# Side-chain swaps in a nanobody against a protein adenylyltransferase

The target was a protein adenylyltransferase from the DPANN group, possibly one domain of it: MEINKKRIIEELKGKKDELKERGVKRIGLFGSYVKENQNKNSDIDFLVEFENVSADNFFGVFFLLERLFNKKIDLIEIKNLRNELKNVLKEAQYVQI

Starting nanobody, numbered sequentially along the chain: QVQLQESGGGLVQPGGSLRLSCAASGFTFSDFNMYWVRQAPEKGLEWVSTIEPDGNTKYYKDSVKGRFTVSRDNAKNTLYLQMNSLKPEDAAQYYCATIDYSYGGTVYRGQGTQVTVSS

Computed backbone of the complex, before any changes:
Amino acid sequence: MEINKKRIIEELKGKKDELKERGVKRIGLFGSYVKENQNKNSDIDFLVEFENVSADNFFGVFFLLERLFNKKIDLIEIKNLRNELKNVLKEAQYVQI
Amino acid sequence: QVQLQESGGGLVQPGGSLRLSCAASGFTFSDFNMYWVRQAPEKGLEWVSTIEPDGNTKYYKDSVKGRFTVSRDNAKNTLYLQMNSLKPEDAAQYYCATIDYSYGGTVYRGQGTQVTVSS
């Protein structure tokens, strides 16, 4: 299965209701998939911003993404993003929920 | 490098008890929040419990409060879940998990252990 930036963004848009139910305000793709230089072993890197963060919502979104793409997922809550990695906020392509 | 291995699942009747364990290695266990999550066909994936590094600050999903107790032994790098008064709705694959915030939120989890509740 060939997963690329366009496909990931489309799948996220198709899950807006489920993501909204999990408290997501927006979700962003970054890393190799947003740069379109991924390979078959690349992790899919996501940023997430919640209205109401909780362990249930975080793990709910993580497992949704893992199931949806059947690949290793990195999921970063924006409030926990390290300062060394803040440039990721600029590179990400976001979907508003 | 990070390894989490759950054990202690099994078949119990409603009202019964099980004690789950999770052996951890490859990270400084005593620095991390630890989580129990479960996956059941009828409810999908859901969070069950959190325990903070000090072992004293604990959180539970409402449906398990009073029946489940999370604990940890930082000297043995082991997480526990004592499950009492089990109900059919508790049947699920149970996973031990942690989040490594060094890279913003990497989730590690084990392979899970199955809990089956049947009359």

Every structure and outcome was a computed prediction, and none came from an assay.

1. With nanobody Phe32 to Tyr and Gly104 to Phe, binding was predicted to strengthen. Gly104 had only grazed the target, whereas the new ring lay against target Phe30 and Asp74. Position 32 made no lasting contact, so added packing at 104 was the likelier cause, although binder Arg109 left target Phe63. This design became the reference, the best so far and the basis for further swaps.

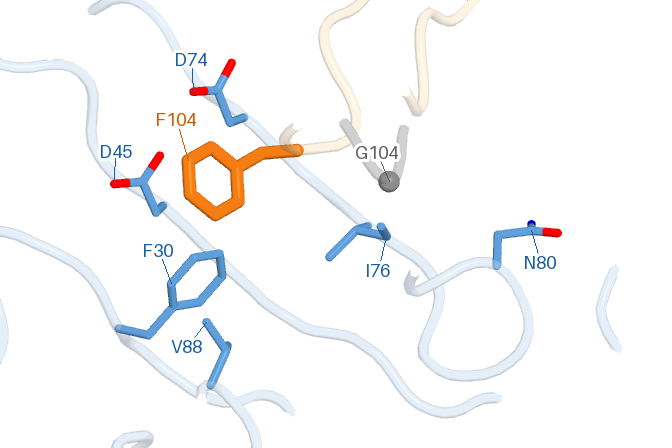
Gly104 to Phe near target Phe30, Asp74 and Ile76, with the old side chain gray, the new one orange and target residues blue. Each close-up shows one of several predicted models, with close polar atoms joined by dashes; a bond that most other predictions lack is treated as absent in the text.

2. Relative to the reference, Ser102 to Trp, Gly105 to Val and Val107 to Phe strongly disfavored the modelled complex. No reliable pose emerged. Gly105 had formed a backbone hydrogen bond with target Leu75, and Val107 had nestled among target Phe58, Phe59 and Phe62, so larger residues may have crowded either site.

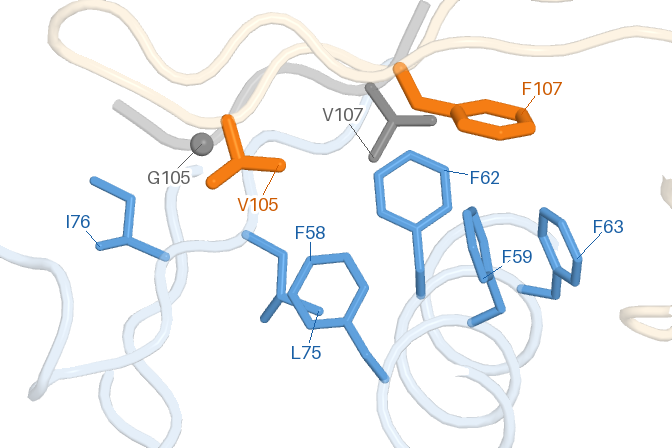
Val107 to Phe and Gly105 to Val, with target Phe58, Phe59, Phe62 and Leu75.

3. For Ser102 to Gly, Gly105 to Ala and Val107 to Ile, predicted binding was much lower. Even these modest changes left the nanobody's placement uncertain. Tight space at 105 or 107, or a looser loop at 102, could have been responsible.

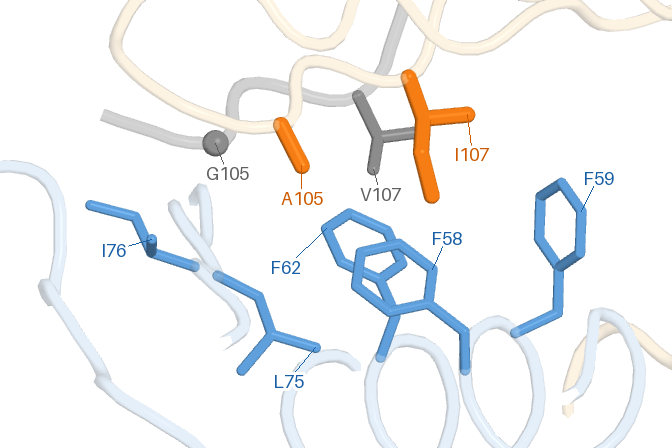
Val107 to Ile and Gly105 to Ala, with target Phe58, Phe59, Phe62 and Leu75.

4. The design carrying Tyr101 to Leu, Tyr103 to Leu and Thr106 to Lys was expected to bind more weakly than the reference. Lys106 traded a hydrogen bond to target Asp74 for salt bridges with target Asp43 and Asp74, but approached the positive target Lys72. Position 101 lost its packing on target Ile76, and binder Phe104 left target Asp74. Repulsion and lost packing may have outweighed the salt bridges.

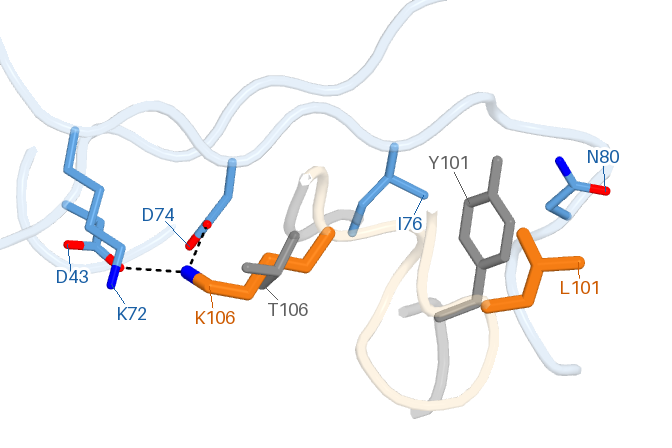
Thr106 to Lys and Tyr101 to Leu, with target Asp43, Lys72, Asp74 and Asn80.

5. When Asp31 to Glu, Phe104 to Gly and Val107 to Ile were applied, computed binding weakened sharply. No dependable pose remained. Position 31 had made no lasting contact, which pointed to the missing ring at 104 or the extra bulk at 107.

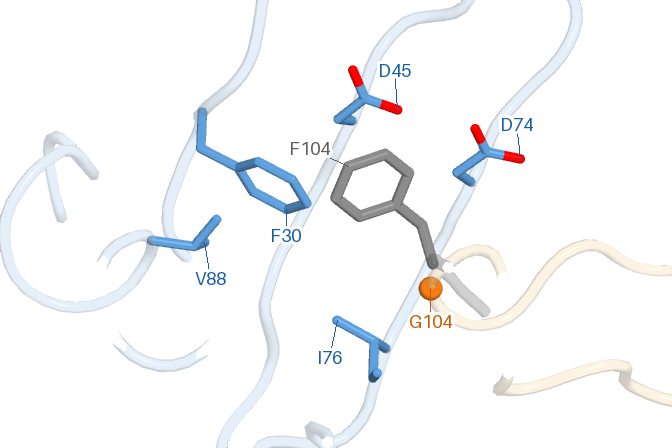
Phe104 to Gly laid onto the earlier design's pose, near target Phe30, Asp74 and Ile76.

6. Compared with the reference, Ile99 to Leu, Tyr101 to His and Val107 to Met favored the predicted complex. The pose shifted: Met107 lay against target Phe59, Phe62 and Phe63, and its backbone hydrogen-bonded to target Lys72. Binder Lys61 gained a salt bridge with target Asp56, while positions 99, 101 and 104 gave up packing. Flexible methionine may have fitted the aromatic patch better than branched valine, though its effect was not isolated. This design became the reference.

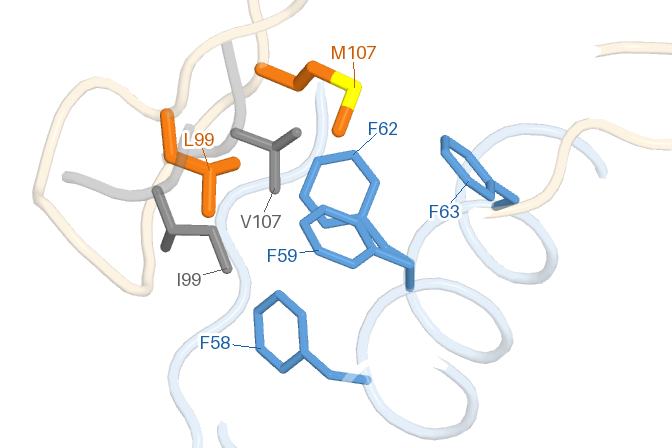
Val107 to Met and Ile99 to Leu, with target Phe58, Phe59, Phe62 and Phe63.

7. For Thr106 to Asn and Tyr108 to Lys, modelled binding was lower. Both old residues had rested against target Lys72. Asn106 found hydrogen bonds to target Asp43 and the backbone of target Ile73, but Lys108 put a positive charge beside that same lysine, plausibly turning a useful contact into repulsion.

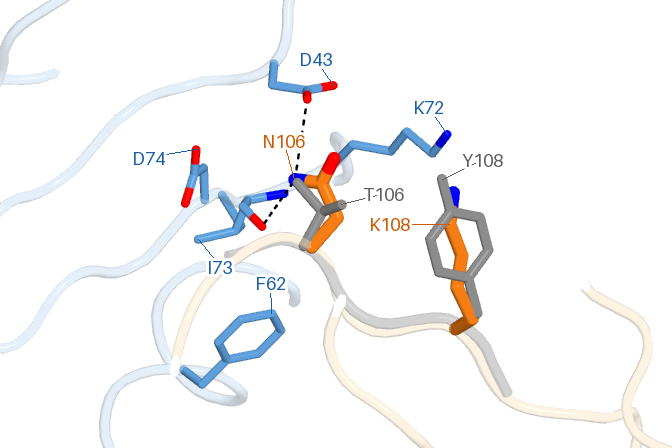
Thr106 to Asn and Tyr108 to Lys, with target Asp43, Lys72 and Ile73.

8. The design with Phe29 to Ile, Asp31 to Glu and Lys58 to Ser was predicted to bind about as well as the reference. None of these positions engaged the target consistently before or after, which probably explained the indifference. The swaps were not kept.

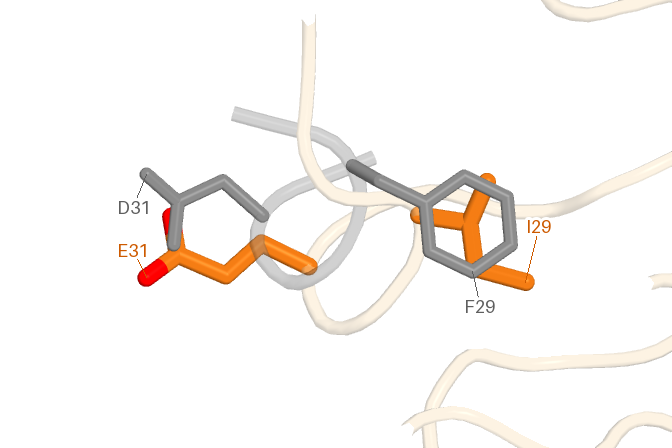
Phe29 to Ile and Asp31 to Glu, with no target residue near enough to draw.

9. With Tyr103 to His and Gly105 to Asp, binding was expected to weaken. Position 103 touched the target only lightly either way, but Asp105 lost the backbone bond to target Leu75 and brought an acid near target Asp74. Renewed packing by binder Phe104 apparently failed to compensate.

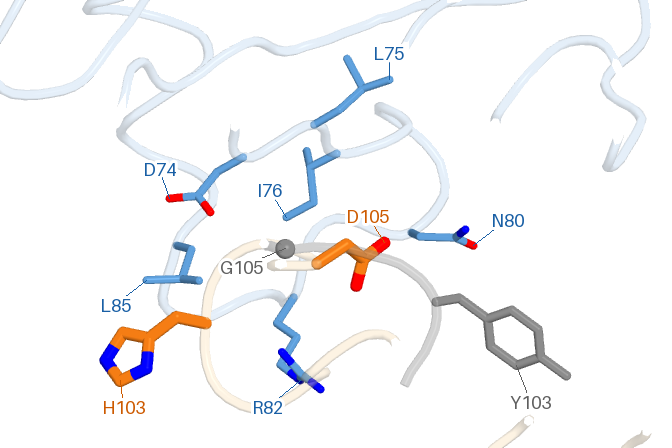
Gly105 to Asp and Tyr103 to His, with target Asp74, Leu75, Arg82 and Leu85.

10. Against the reference, Leu99 to Phe, Tyr103 to His and Gly105 to Ser disfavored the computed complex. Phe99 reached target Phe58 and Phe62 as well as Phe59, yet even the small Ser105 lacked the bond to target Leu75, and His103 held no contact. Broader aromatic packing seemed a poor exchange for backbone pairing.

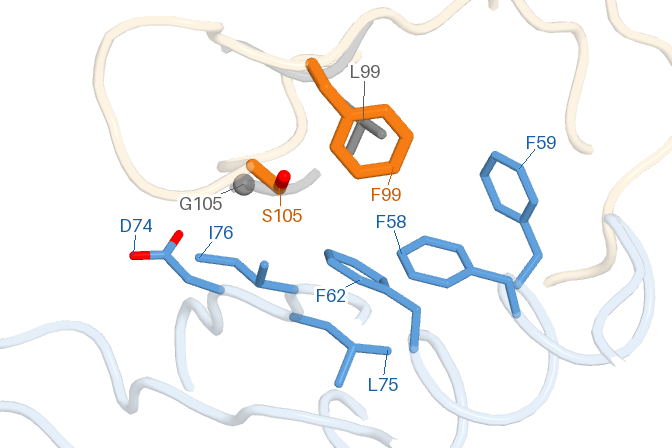
Gly105 to Ser and Leu99 to Phe, with target Phe58, Phe59, Phe62 and Leu75.

11. For Asn33 to Asp, Thr57 to Asp and Asp100 to Glu, predicted binding was higher. Their own contacts did not explain this: positions 33 and 57 had no stable partner, and Glu100 approached the like-charged target Asp74. The benefit may have been indirect, since binder Leu99 gained packing on target Phe58, His101 a hydrogen bond to target Arg82, and Tyr103 packing on target Val53. This design became the reference.

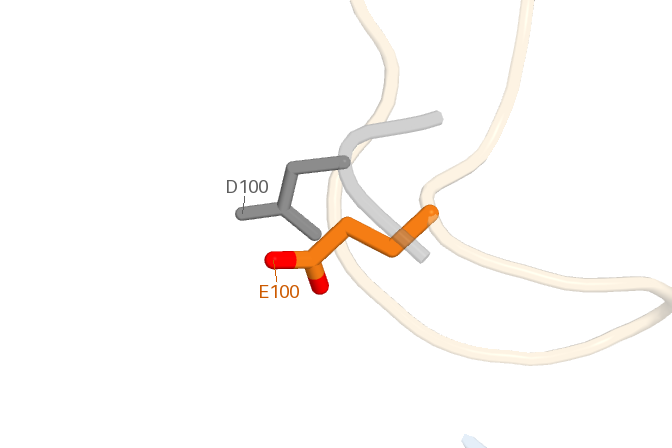
Asp100 to Glu, with no target residue near enough to draw.

12. The design with Leu99 to Ile, Phe104 to Gly and Met107 to Val was modelled as binding far more weakly than the reference. The pose moved, and although Ile99 kept the same partners, Gly104 could not replace the ring's packing on target Ile76, Arg82 and Leu85. Val107 fell short of target Phe63, and binder His101 lost its hydrogen bond. Reduced hydrophobic contact was a likely cause.

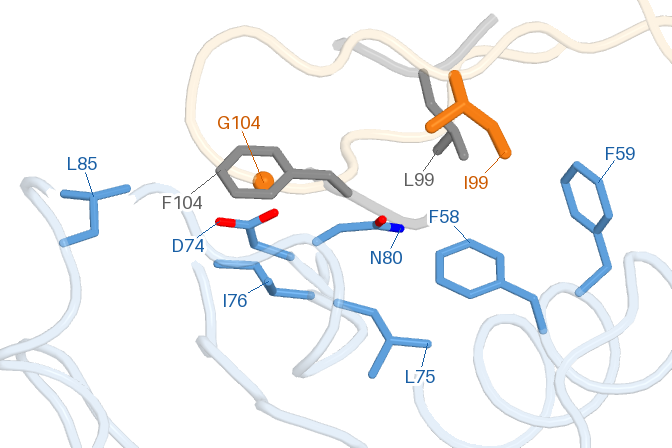
Phe104 to Gly and Leu99 to Ile, with target Phe58, Phe59, Ile76 and Leu85.

13. When Tyr35 to Asn, Phe104 to Ile and Gly105 to Arg were applied, predicted binding weakened greatly. Asn35 still met target Phe59, and Arg105 kept the backbone bond to target Leu75, so that bond alone was not enough. Ile104 lay against target Asp74 instead of the ring's former partners, and binder His101 released target Arg82. Losing aromatic surface and disturbing the loop may both have mattered.

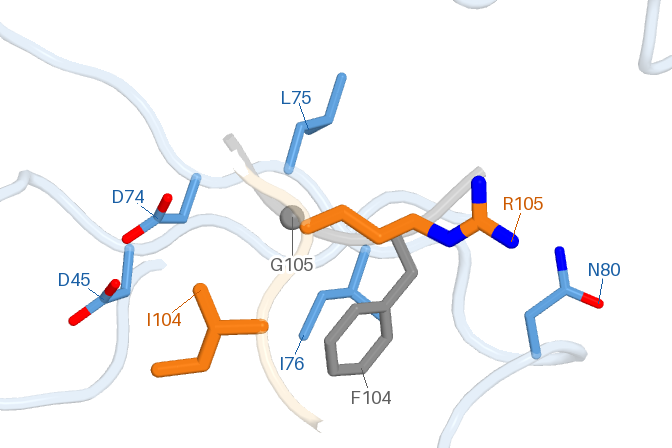
Phe104 to Ile and Gly105 to Arg, with the old binder laid onto the new pose, near target Asp74, Leu75 and Ile76.

14. Relative to the reference, Ser102 to Asp, Gly105 to Lys and Thr106 to Asn heavily disfavored the modelled complex. Asn106 hydrogen-bonded to target Asp43 and Asp74, but Lys105 lost the pairing with target Leu75. Binder His101 lost its bond to target Arg82, and Tyr103 left target Val53 and Ser54, suggesting that the loop was less well seated.

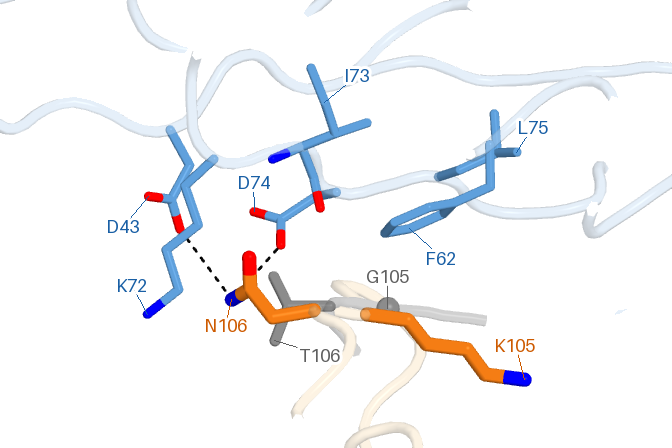
Thr106 to Asn and Gly105 to Lys, with target Asp43, Lys72, Asp74 and Leu75.

15. For Tyr103 to Arg and Gly105 to Leu, computed binding was far lower. The nanobody could not be placed reliably. Tyr103 had covered target Val53, Ser54, Ala55 and Phe58 and hydrogen-bonded to the backbones of target Ala55 and Glu77. Arginine probably suited that site poorly, and leucine may have crowded the strand at target Leu75.

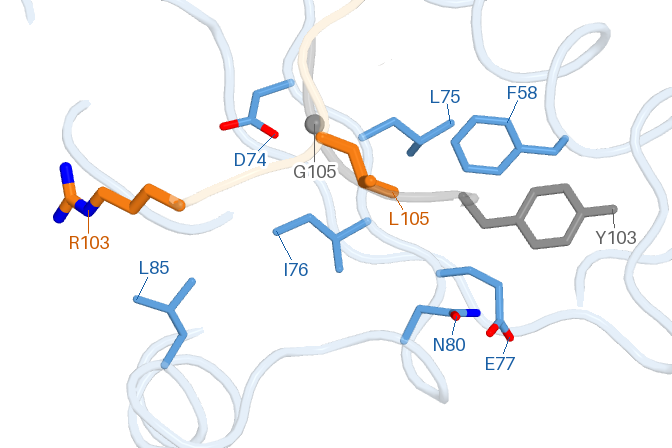
Tyr103 to Arg and Gly105 to Leu laid onto the earlier design's pose, near target Phe58, Leu75 and Glu77.

16. The design with Asp57 to Thr, Leu99 to Ile and Phe104 to Gly was expected to bind more weakly than the reference. Contacts at 57 and 99 were unchanged, but the packing of binder Phe104 and the hydrogen bond of binder His101 again disappeared. The decline was smaller than in design 12, hinting that retaining Met107 helped.

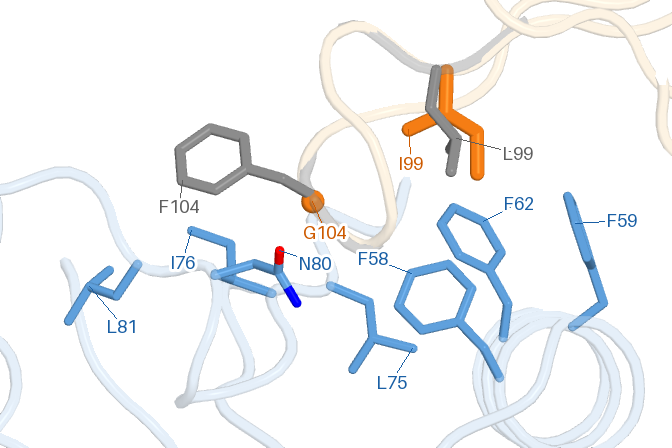
Phe104 to Gly and Leu99 to Ile, with target Phe58, Phe59, Leu75 and Ile76.

Design 11, combining the swaps of designs 1, 6 and 11, was the best overall, with a confidently modelled interface and far better predicted binding than the start.

Final sequence: QVQLQESGGGLVQPGGSLRLSCAASGFTFSDYDMYWVRQAPEKGLEWVSTIEPDGNDKYYKDSVKGRFTVSRDNAKNTLYLQMNSLKPEDAAQYYCATLEHSYFGTMYRGQGTQVTVSS

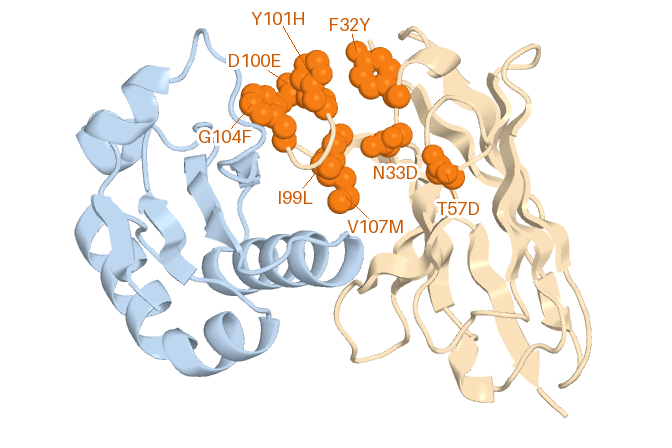
The final complex, with the target pale blue, the binder pale orange and side chains that differ from the start as orange spheres.

The predictions favored hydrophobic cover for the target helix bearing Phe58, Phe59, Phe62 and Phe63. Binder Leu99 and the long, flexible Met107 supplied it together with Tyr35, Val37, Leu45 and Trp47, while Arg109 paired with target Glu66. In the binder's CDR3 loop, they favored His101 bonded to target Arg82, aromatic rings at 103 and 104, glycine at 105 against the backbone of target Leu75, and uncharged Thr106 beside target Lys72 and Asp74.

They disfavored removing the ring at binder position 104, placing lysine near target Lys72, and replacing Gly105, which fared worse in every combination tried. Because swaps always came in groups, these preferences remained inferences, but new polar contacts at 106 never made up for the packing or backbone pairing lost alongside them.